Engineer: A phenylalanine on one target helix meets two binder helices at once. The target is a DUF937 domain-containing protein from Solitalea, possibly a single domain, and the binder is a 67-residue minibinder.

Target: MFEPIVNAIKGEFAEKAQSVLGLESAQIEPTLKCVSGSLVDTIKKQVFGGKLDDVIGLLTGANTADASNPLMGALSSGLIESFTSRMSMDDAQAQKITDFTVPFAIEKIVEKFKESGNTADLDGFASFIGIDKNILKSVSGGLGGFFGNMFG

Starting binder: MSKEKKIAIVLIIAFLIQFAIEFGDDDYYDEMVKKNGGKPLDKKTIAELSLKEGQKILEEMEKAENN

Co-folded model of the target and the binder:
Amino acid sequence: MFEPIVNAIKGEFAEKAQSVLGLESAQIEPTLKCVSGSLVDTIKKQVFGGKLDDVIGLLTGANTADASNPLMGALSSGLIESFTSRMSMDDAQAQKITDFTVPFAIEKIVEKFKESGNTADLDGFASFIGIDKNILKSVSGGLGGFFGNMFG
Amino acid sequence: MSKEKKIAIVLIIAFLIQFAIEFGDDDYYDEMVKKNGGKPLDKKTIAELSLKEGQKILEEMEKAENN
Repeated sequence: MFEPIVNAIKGEFAEKAQSVLGLESAQIEPTLKCVSGSLVDTIKKQVFGGKLDDVIGLLTGANTADASNPLMGALSSGLIESFTSRMSMDDAQAQKITDFTVPFAIEKIVEKFKESGNTADLDGFASFIGIDKNILKSVSGGLGGFFGNMFG
Repeated sequence: MSKEKKIAIVLIIAFLIQFAIEFGDDDYYDEMVKKNGGKPLDKKTIAELSLKEGQKILEEMEKAENN
């Protein structure tokens, strides 16, 4: 379920916007949209760049989400670039928001995954994101061998 | 690329699409409504269409790698 994760991130931004993040009320929603777009783009690039197992490990909590994990660096760099180029943030503000946002977002995803009780593998991740066996069969049946042997 | 890796890639992309929709990304949501015949989306339909879109993106990326 994505709603609890996203609500936690949005709530923390609203709570910390003025005091910690230096955001005006009008900046909060554009900043969150930039966060969402940057996380999507960065994770997609990592997956296609050969980091698939590392991404799964990060999102499921099997891998540590700290400075030793290169994906945390990639997520941070992508978000800083998005803030400075798309929102014209200065470097200091972009860094502050990124240092808060990236660990917090990953922590909430991992926290919810662990609370779900799903295994840290493809089946567990599929269930976590709402992709049950009926959905997999429906898509596999329509798409032929792409999913057929894995989920049949 | 192995079938397991392809499935994992598609699942991650489906995660990202659903994540973006929950954040309020109208681009993904509006496109998905069109694919659903203009009908309201439930969570099961969003998951199905996200998985189908993930497969399409993977296929496009594989074509780009071969060029």

Analyst: That is the target's Phe48. Every structure and outcome here is computed, with no measured affinity behind it. Mutated residues always belong to the binder, and the partners they touch to the target.

Engineer: The first trial puts methionine in place of Ile12 and tryptophan in place of Phe23. Ile12 touches target Val47, Val55, Ile56 and Phe125, while Phe23 lies among Val6, Ile9, Lys10, Leu32 and Ser36. What happens?

Analyst: The prediction is about level, so the start remains the incumbent, our running best. Methionine adds partners, and tryptophan reaches target Phe13, Phe104 and Ala105 but leaves Val6 and Lys10. Gains and losses may cancel.

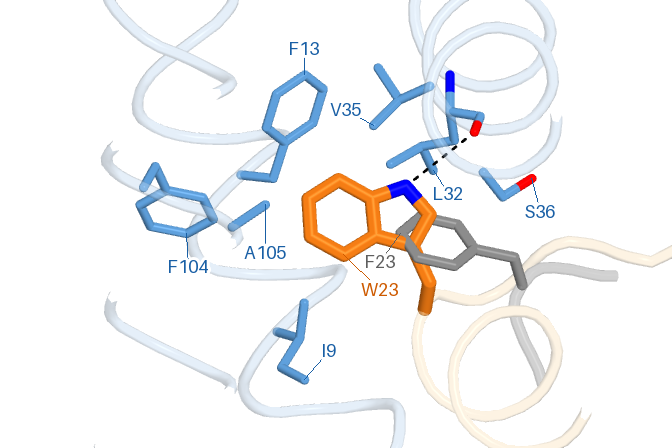
Tryptophan (orange) in place of Phe23 (gray), with target Phe13, Leu32 and Phe104 (blue). Throughout, dashed lines are the polar contacts of just the one model drawn; the text goes by what most predictions agree on, which may be fewer bonds.

Engineer: What about isoleucine in place of both Leu11 and Phe15, with glutamate in place of Leu58? The first two share target Phe125, Phe15 also reaches Leu59 and Ile109, and Leu58 grazes Phe48.

Analyst: The calculation disfavors it. Binder Ile11 keeps only target Ala126, Ile15 loses Leu59 and Ile109, and Glu58 has no lasting partner. Isoleucine probably fills this hydrophobic hollow less well.

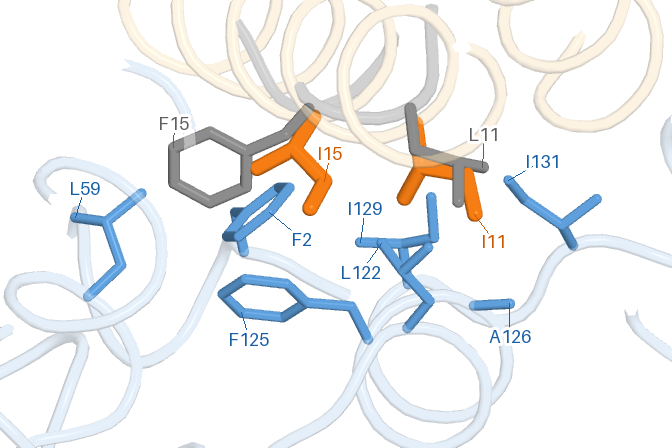
Isoleucine in place of Leu11 and Phe15, with target Leu59, Phe125 and Ala126.

Engineer: And phenylalanine in place of Glu4, serine in place of Gln18 and methionine in place of Glu48? Glu4 brushes target Leu122, Gln18 touches Phe2 and hydrogen-bonds to Ile129's backbone, and Glu48 meets Ile135.

Analyst: That design is predicted to bind more weakly. The new side chains touch target Leu122, Phe2 and Ile135 respectively, but the backbone hydrogen bond disappears. Serine's shorter reach may contribute.

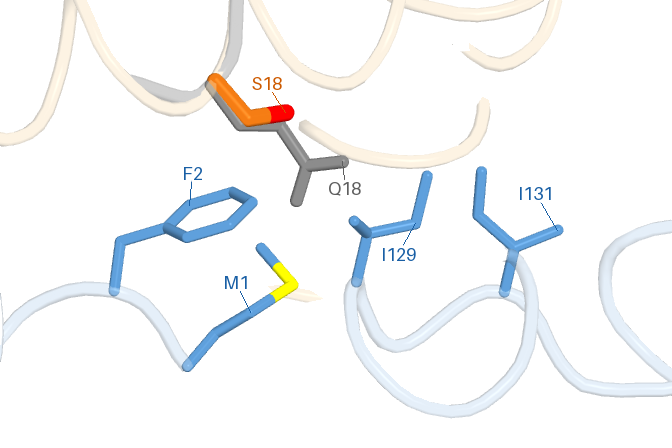
Serine in place of Gln18, with target Phe2 and Ile129.

Engineer: Next is asparagine in place of Asp25, a loop residue without a stable partner, and phenylalanine in place of Ile57, which touches target Phe48 from helix 3.

Analyst: This comes out ahead in the prediction, and both mutations are carried forward. Asn25 hydrogen-bonds to target Ser36 and the backbone of Lys33, while Phe57 spans Lys44, Val47 and Phe48. Either the anchored loop or the broader ring could be responsible.

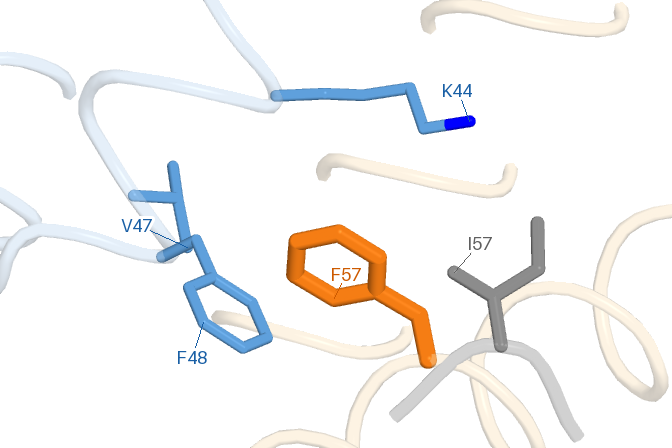
Phenylalanine in place of Ile57, with target Lys44, Val47 and Phe48.

Engineer: Now arginine in place of Lys5 and tyrosine in place of Glu22? Lys5 touches target Leu52 and forms a salt bridge with Asp53. Glu22 lies against Phe2, Glu3 and Val6.

Analyst: The pair is favored by the calculation and joins the incumbent. Arginine keeps lysine's partners, and tyrosine rests against target Phe2 and Glu3. Removing a negative charge beside Glu3 is a plausible reason, though this trial doesn't isolate it.

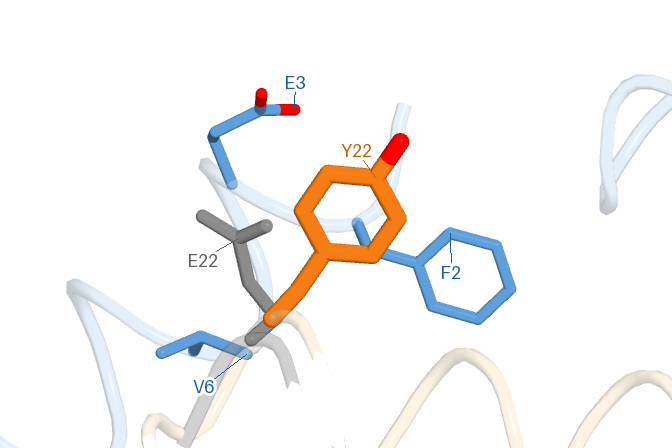
Tyrosine in place of Glu22, with target Phe2, Glu3 and Val6.

Engineer: How does leucine in place of Ala47 fare, with isoleucine in place of Glu48? Ala47 touches target Ile135, while Glu48 meets Val139 and hydrogen-bonds to Ser138.

Analyst: The calculation finds little difference, and the incumbent stays. Leucine adds target Gly130 and Ile131, while isoleucine keeps only Val139. Extra nonpolar contact may offset the lost hydrogen bond.

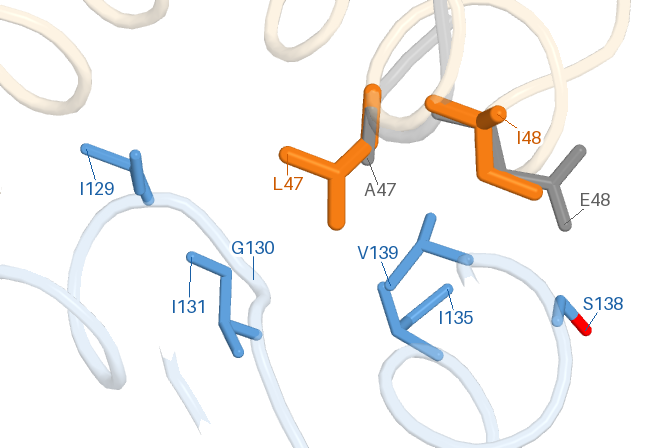
Leucine in place of Ala47 and isoleucine in place of Glu48, with target Ile131, Ile135 and Val139.

Engineer: Take arginine in place of Ile9, tryptophan in place of Asp27 and aspartate in place of Phe57. Binder Ile9 touches target Val47 and Leu52, Asp27 pairs with Lys33, and Phe57 covers Lys44, Val47 and Phe48.

Analyst: It falls far behind in the prediction. Arginine keeps isoleucine's partners and adds target Phe48, but tryptophan loses the salt bridge and aspartate only skims Phe48. Charges probably suit this greasy patch poorly, although the lost bridge may matter too.

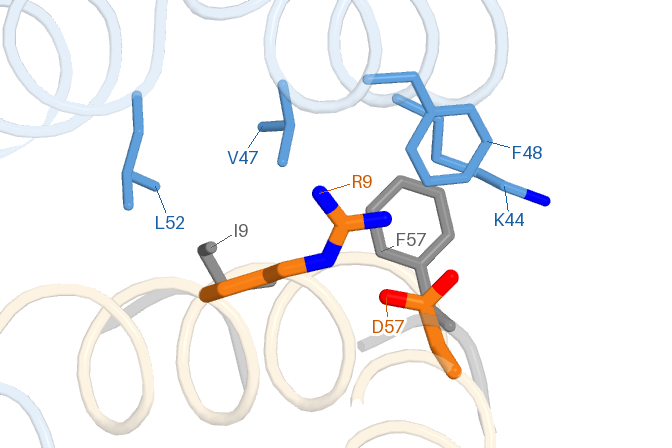
Arginine in place of Ile9 and aspartate in place of Phe57, with target Val47, Phe48 and Leu52.

Engineer: What of lysine in place of Arg5, leucine in place of Met32 and glutamate in place of Lys44? Arg5 meets target Leu52 and Asp53, Met32 has no consistent partner, and binder Lys44 grazes Ile135 and Ser138.

Analyst: This is predicted to bind more tightly and becomes the incumbent. Lysine retains the salt bridge to target Asp53, leucine stays off the interface, and glutamate settles against Ile135. These modest contact changes don't clearly explain the gain.

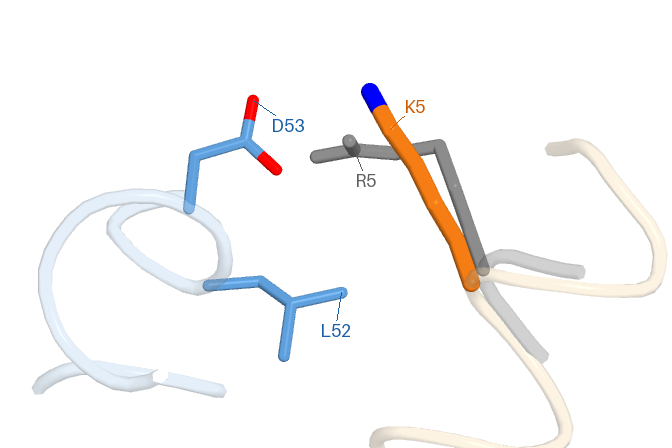
Lysine in place of Arg5, with target Leu52 and Asp53.

Engineer: Then leucine in place of Phe23 and aspartate in place of Asn25? Phe23's pocket now includes target Ile9, Phe13, Leu32 and Val35, and Asn25 bonds to Ser36 and Lys33's backbone.

Analyst: The calculation strongly disfavors them. Leucine keeps only target Val6, Lys10 and Ser36. Aspartate holds Ser36 but loses the backbone bond, perhaps because its side chain cannot donate one. An underfilled pocket and a looser loop could both contribute.

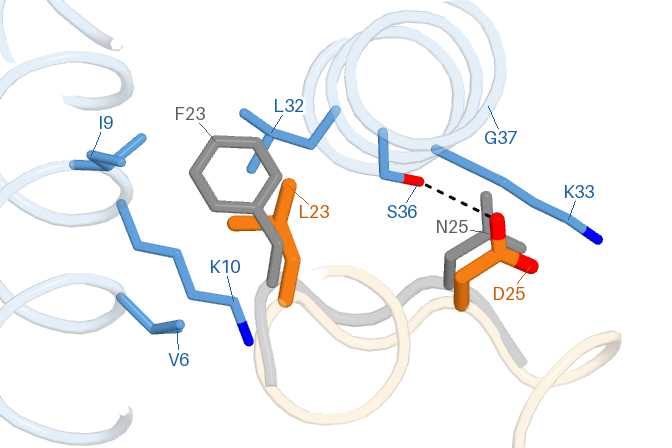
Leucine in place of Phe23 and aspartate in place of Asn25, with target Ile9, Leu32, Lys33 and Ser36.

Engineer: Early in helix 1, what about leucine in place of Glu4, which touches target Leu122, and arginine in place of Lys6, which brushes Phe146?

Analyst: Predicted binding is essentially unchanged, so neither is kept. Leucine meets the same partner, and arginine lies more fully against target Phe146. These positions seem to tolerate some variation.

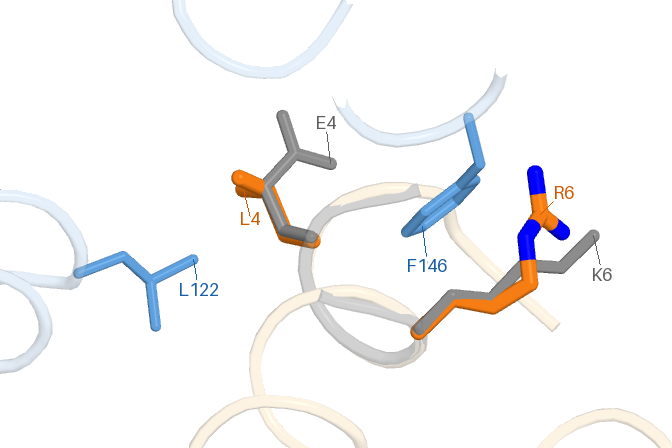
Leucine in place of Glu4 and arginine in place of Lys6, with target Leu122 and Phe146.

Engineer: Consider lysine in place of both Glu4 and Glu44, plus isoleucine in place of Glu48. Glu4 touches target Leu122, Glu44 meets Ile135, and Glu48 contacts Ser138 and Val139.

Analyst: Much weaker binding is predicted. Binder Lys4 still touches Leu122, binder Lys44 just grazes Ser138, and isoleucine keeps both partners without the Ser138 hydrogen bond. Binder Lys5 also loses its salt bridge. The large shift toward positive charge may matter, but no single mutation can be blamed.

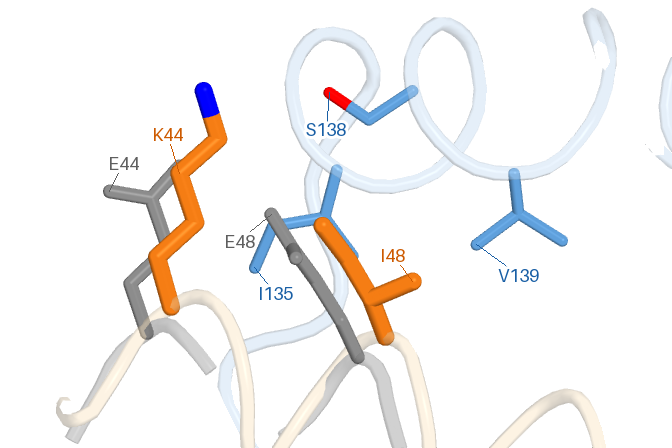
Isoleucine in place of Glu48 and lysine in place of Glu44, with target Ile135, Ser138 and Val139.

Engineer: And valine in place of Ile7, with tryptophan in place of Tyr22? Ile7 touches target Leu122, Phe146 and Met150, while Tyr22 now covers Phe2, Glu3 and Val6.

Analyst: That comes out far behind in the prediction. Valine touches target Met150 and Phe151, and tryptophan makes only glancing contact with Phe2 and Val6. Perhaps one side chain is too short and the other too bulky.

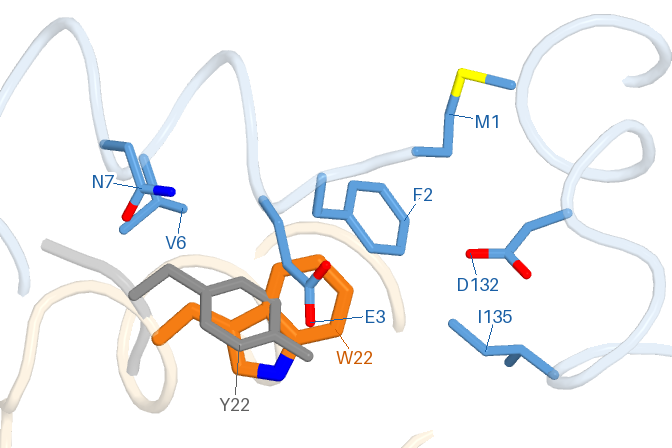
Tryptophan in place of Tyr22, with target Phe2, Glu3 and Val6.

Engineer: What follows from histidine in place of Tyr22, arginine in place of Lys43 and valine in place of Ala47? Tyr22 has those same partners, Lys43 forms a salt bridge with target Glu3, and Ala47 touches Ile135.

Analyst: The set is heavily disfavored by the calculation. Histidine loses target Val6, arginine loses the bridge, and valine merely brushes Ile131. Keeping a charge need not preserve its pairing, and any of these losses could count.

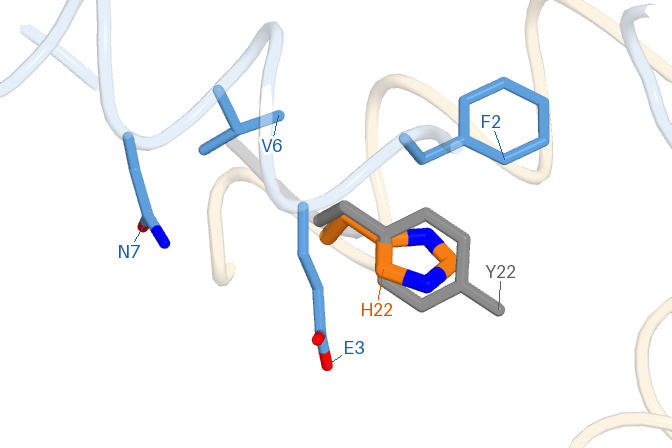
Histidine in place of Tyr22, with target Phe2, Glu3 and Val6.

Engineer: How about phenylalanine in place of Tyr22 and methionine in place of Phe23? The old rings share target Val6, with Tyr22 beside Glu3 and Phe23 reaching Phe13.

Analyst: The design is predicted to bind far more weakly. Phenylalanine retains only target Phe2, and methionine loses Lys10, Phe13 and Val35. Tyrosine's hydroxyl may help position its ring, and methionine may fill the pocket less fully.

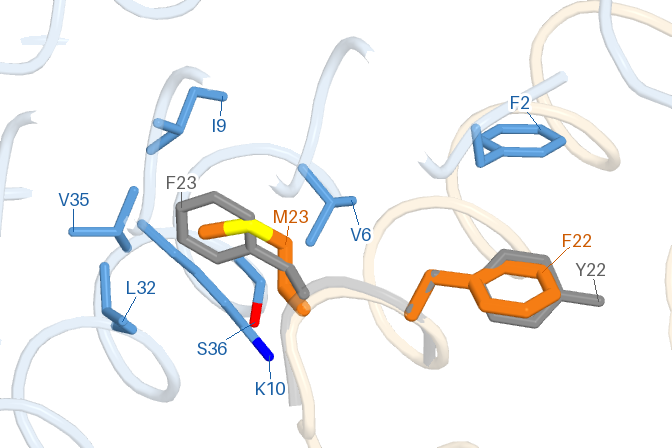
Phenylalanine in place of Tyr22 and methionine in place of Phe23, with target Phe2, Val6 and Leu32.

Engineer: Next, tryptophan in place of Val10, which touches target Phe146 and Phe147, and threonine in place of Tyr22, on Phe2, Glu3 and Val6?

Analyst: The prediction puts it far behind the incumbent. Tryptophan meets target Leu136, Val139 and Phe147, while threonine touches Val6 and Asn7. Binder Gln18 loses its bond to target Ile129, suggesting that helix 1 sits differently.

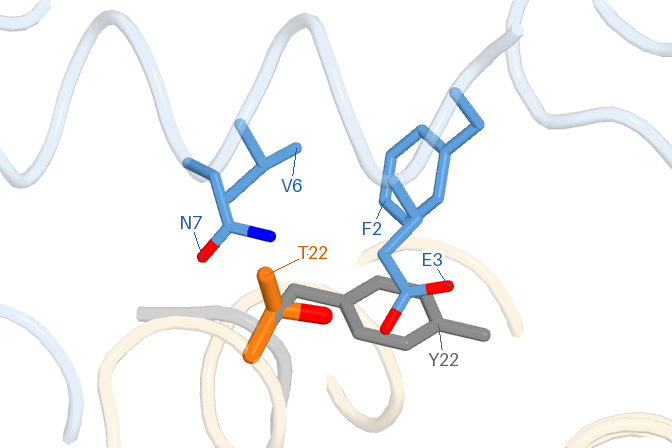
Threonine in place of Tyr22, with target Phe2, Val6 and Asn7.

Engineer: And glutamate in place of Tyr22, on that same patch, with isoleucine in place of Phe57, which spans target Lys44, Val47 and Phe48?

Analyst: Restoring these starting residues is strongly disfavored by the calculation. Glutamate keeps tyrosine's partners but brings a like charge beside target Glu3, and isoleucine reaches only Phe48. Repulsion and reduced coverage are both plausible causes.

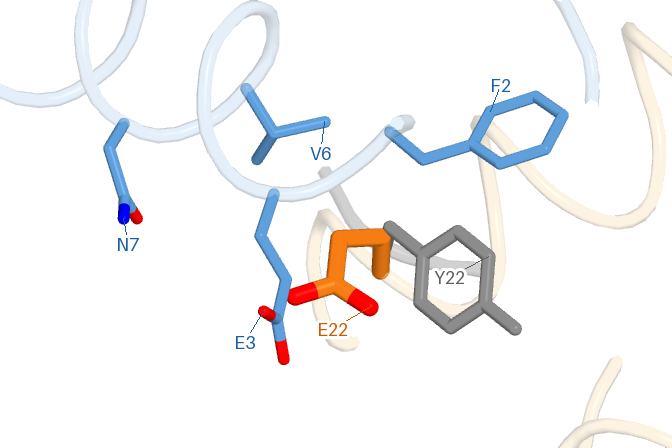
Glutamate in place of Tyr22, with target Phe2, Glu3 and Val6.

Engineer: Which design is best overall?

Analyst: The one from the eighth trial, predicted to bind far more tightly than the start, with a confidently modelled interface. It carries tyrosine in place of Glu22, asparagine in place of Asp25, leucine in place of Met32, glutamate in place of Lys44 and phenylalanine in place of Ile57.

Final binder: MSKEKKIAIVLIIAFLIQFAIYFGNDDYYDELVKKNGGKPLDKETIAELSLKEGQKFLEEMEKAENN

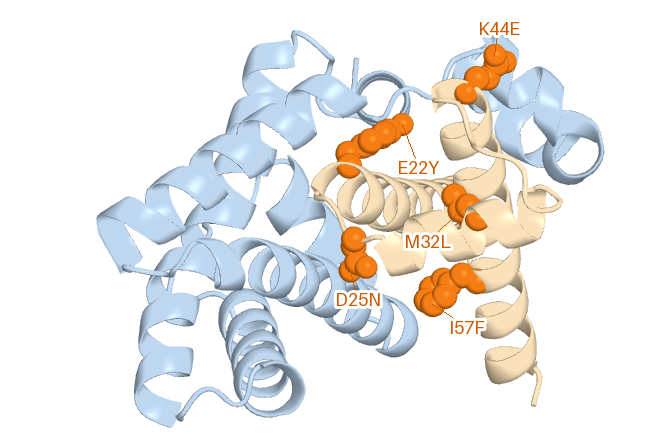
The final complex, with the target pale blue, the binder pale orange and side chains that differ from the start as orange spheres.

Engineer: So what does this target want from a binder?

Analyst: The predictions favor a hydrophobic face on binder helix 1, including Leu11, Phe15, Leu16 and Phe19, followed by tyrosine at 22 and a large aromatic at 23. On helix 3, they favor phenylalanine at 57, against target Phe48. Around that core, binder Gln18 and Asn25 offer amides to the target backbone, while Lys5, Asp27 and Lys43 pair with target Asp53, Lys33 and Glu3.

They argue against negative charge beside target Glu3, charges at binder positions 9 and 57, smaller side chains at 15, 18 and 23, and removing the glutamates at 4, 44 and 48 together. Every design replacing Tyr22 falls far behind, even with another ring. Since the mutations always come in groups, each single-position preference remains an inference.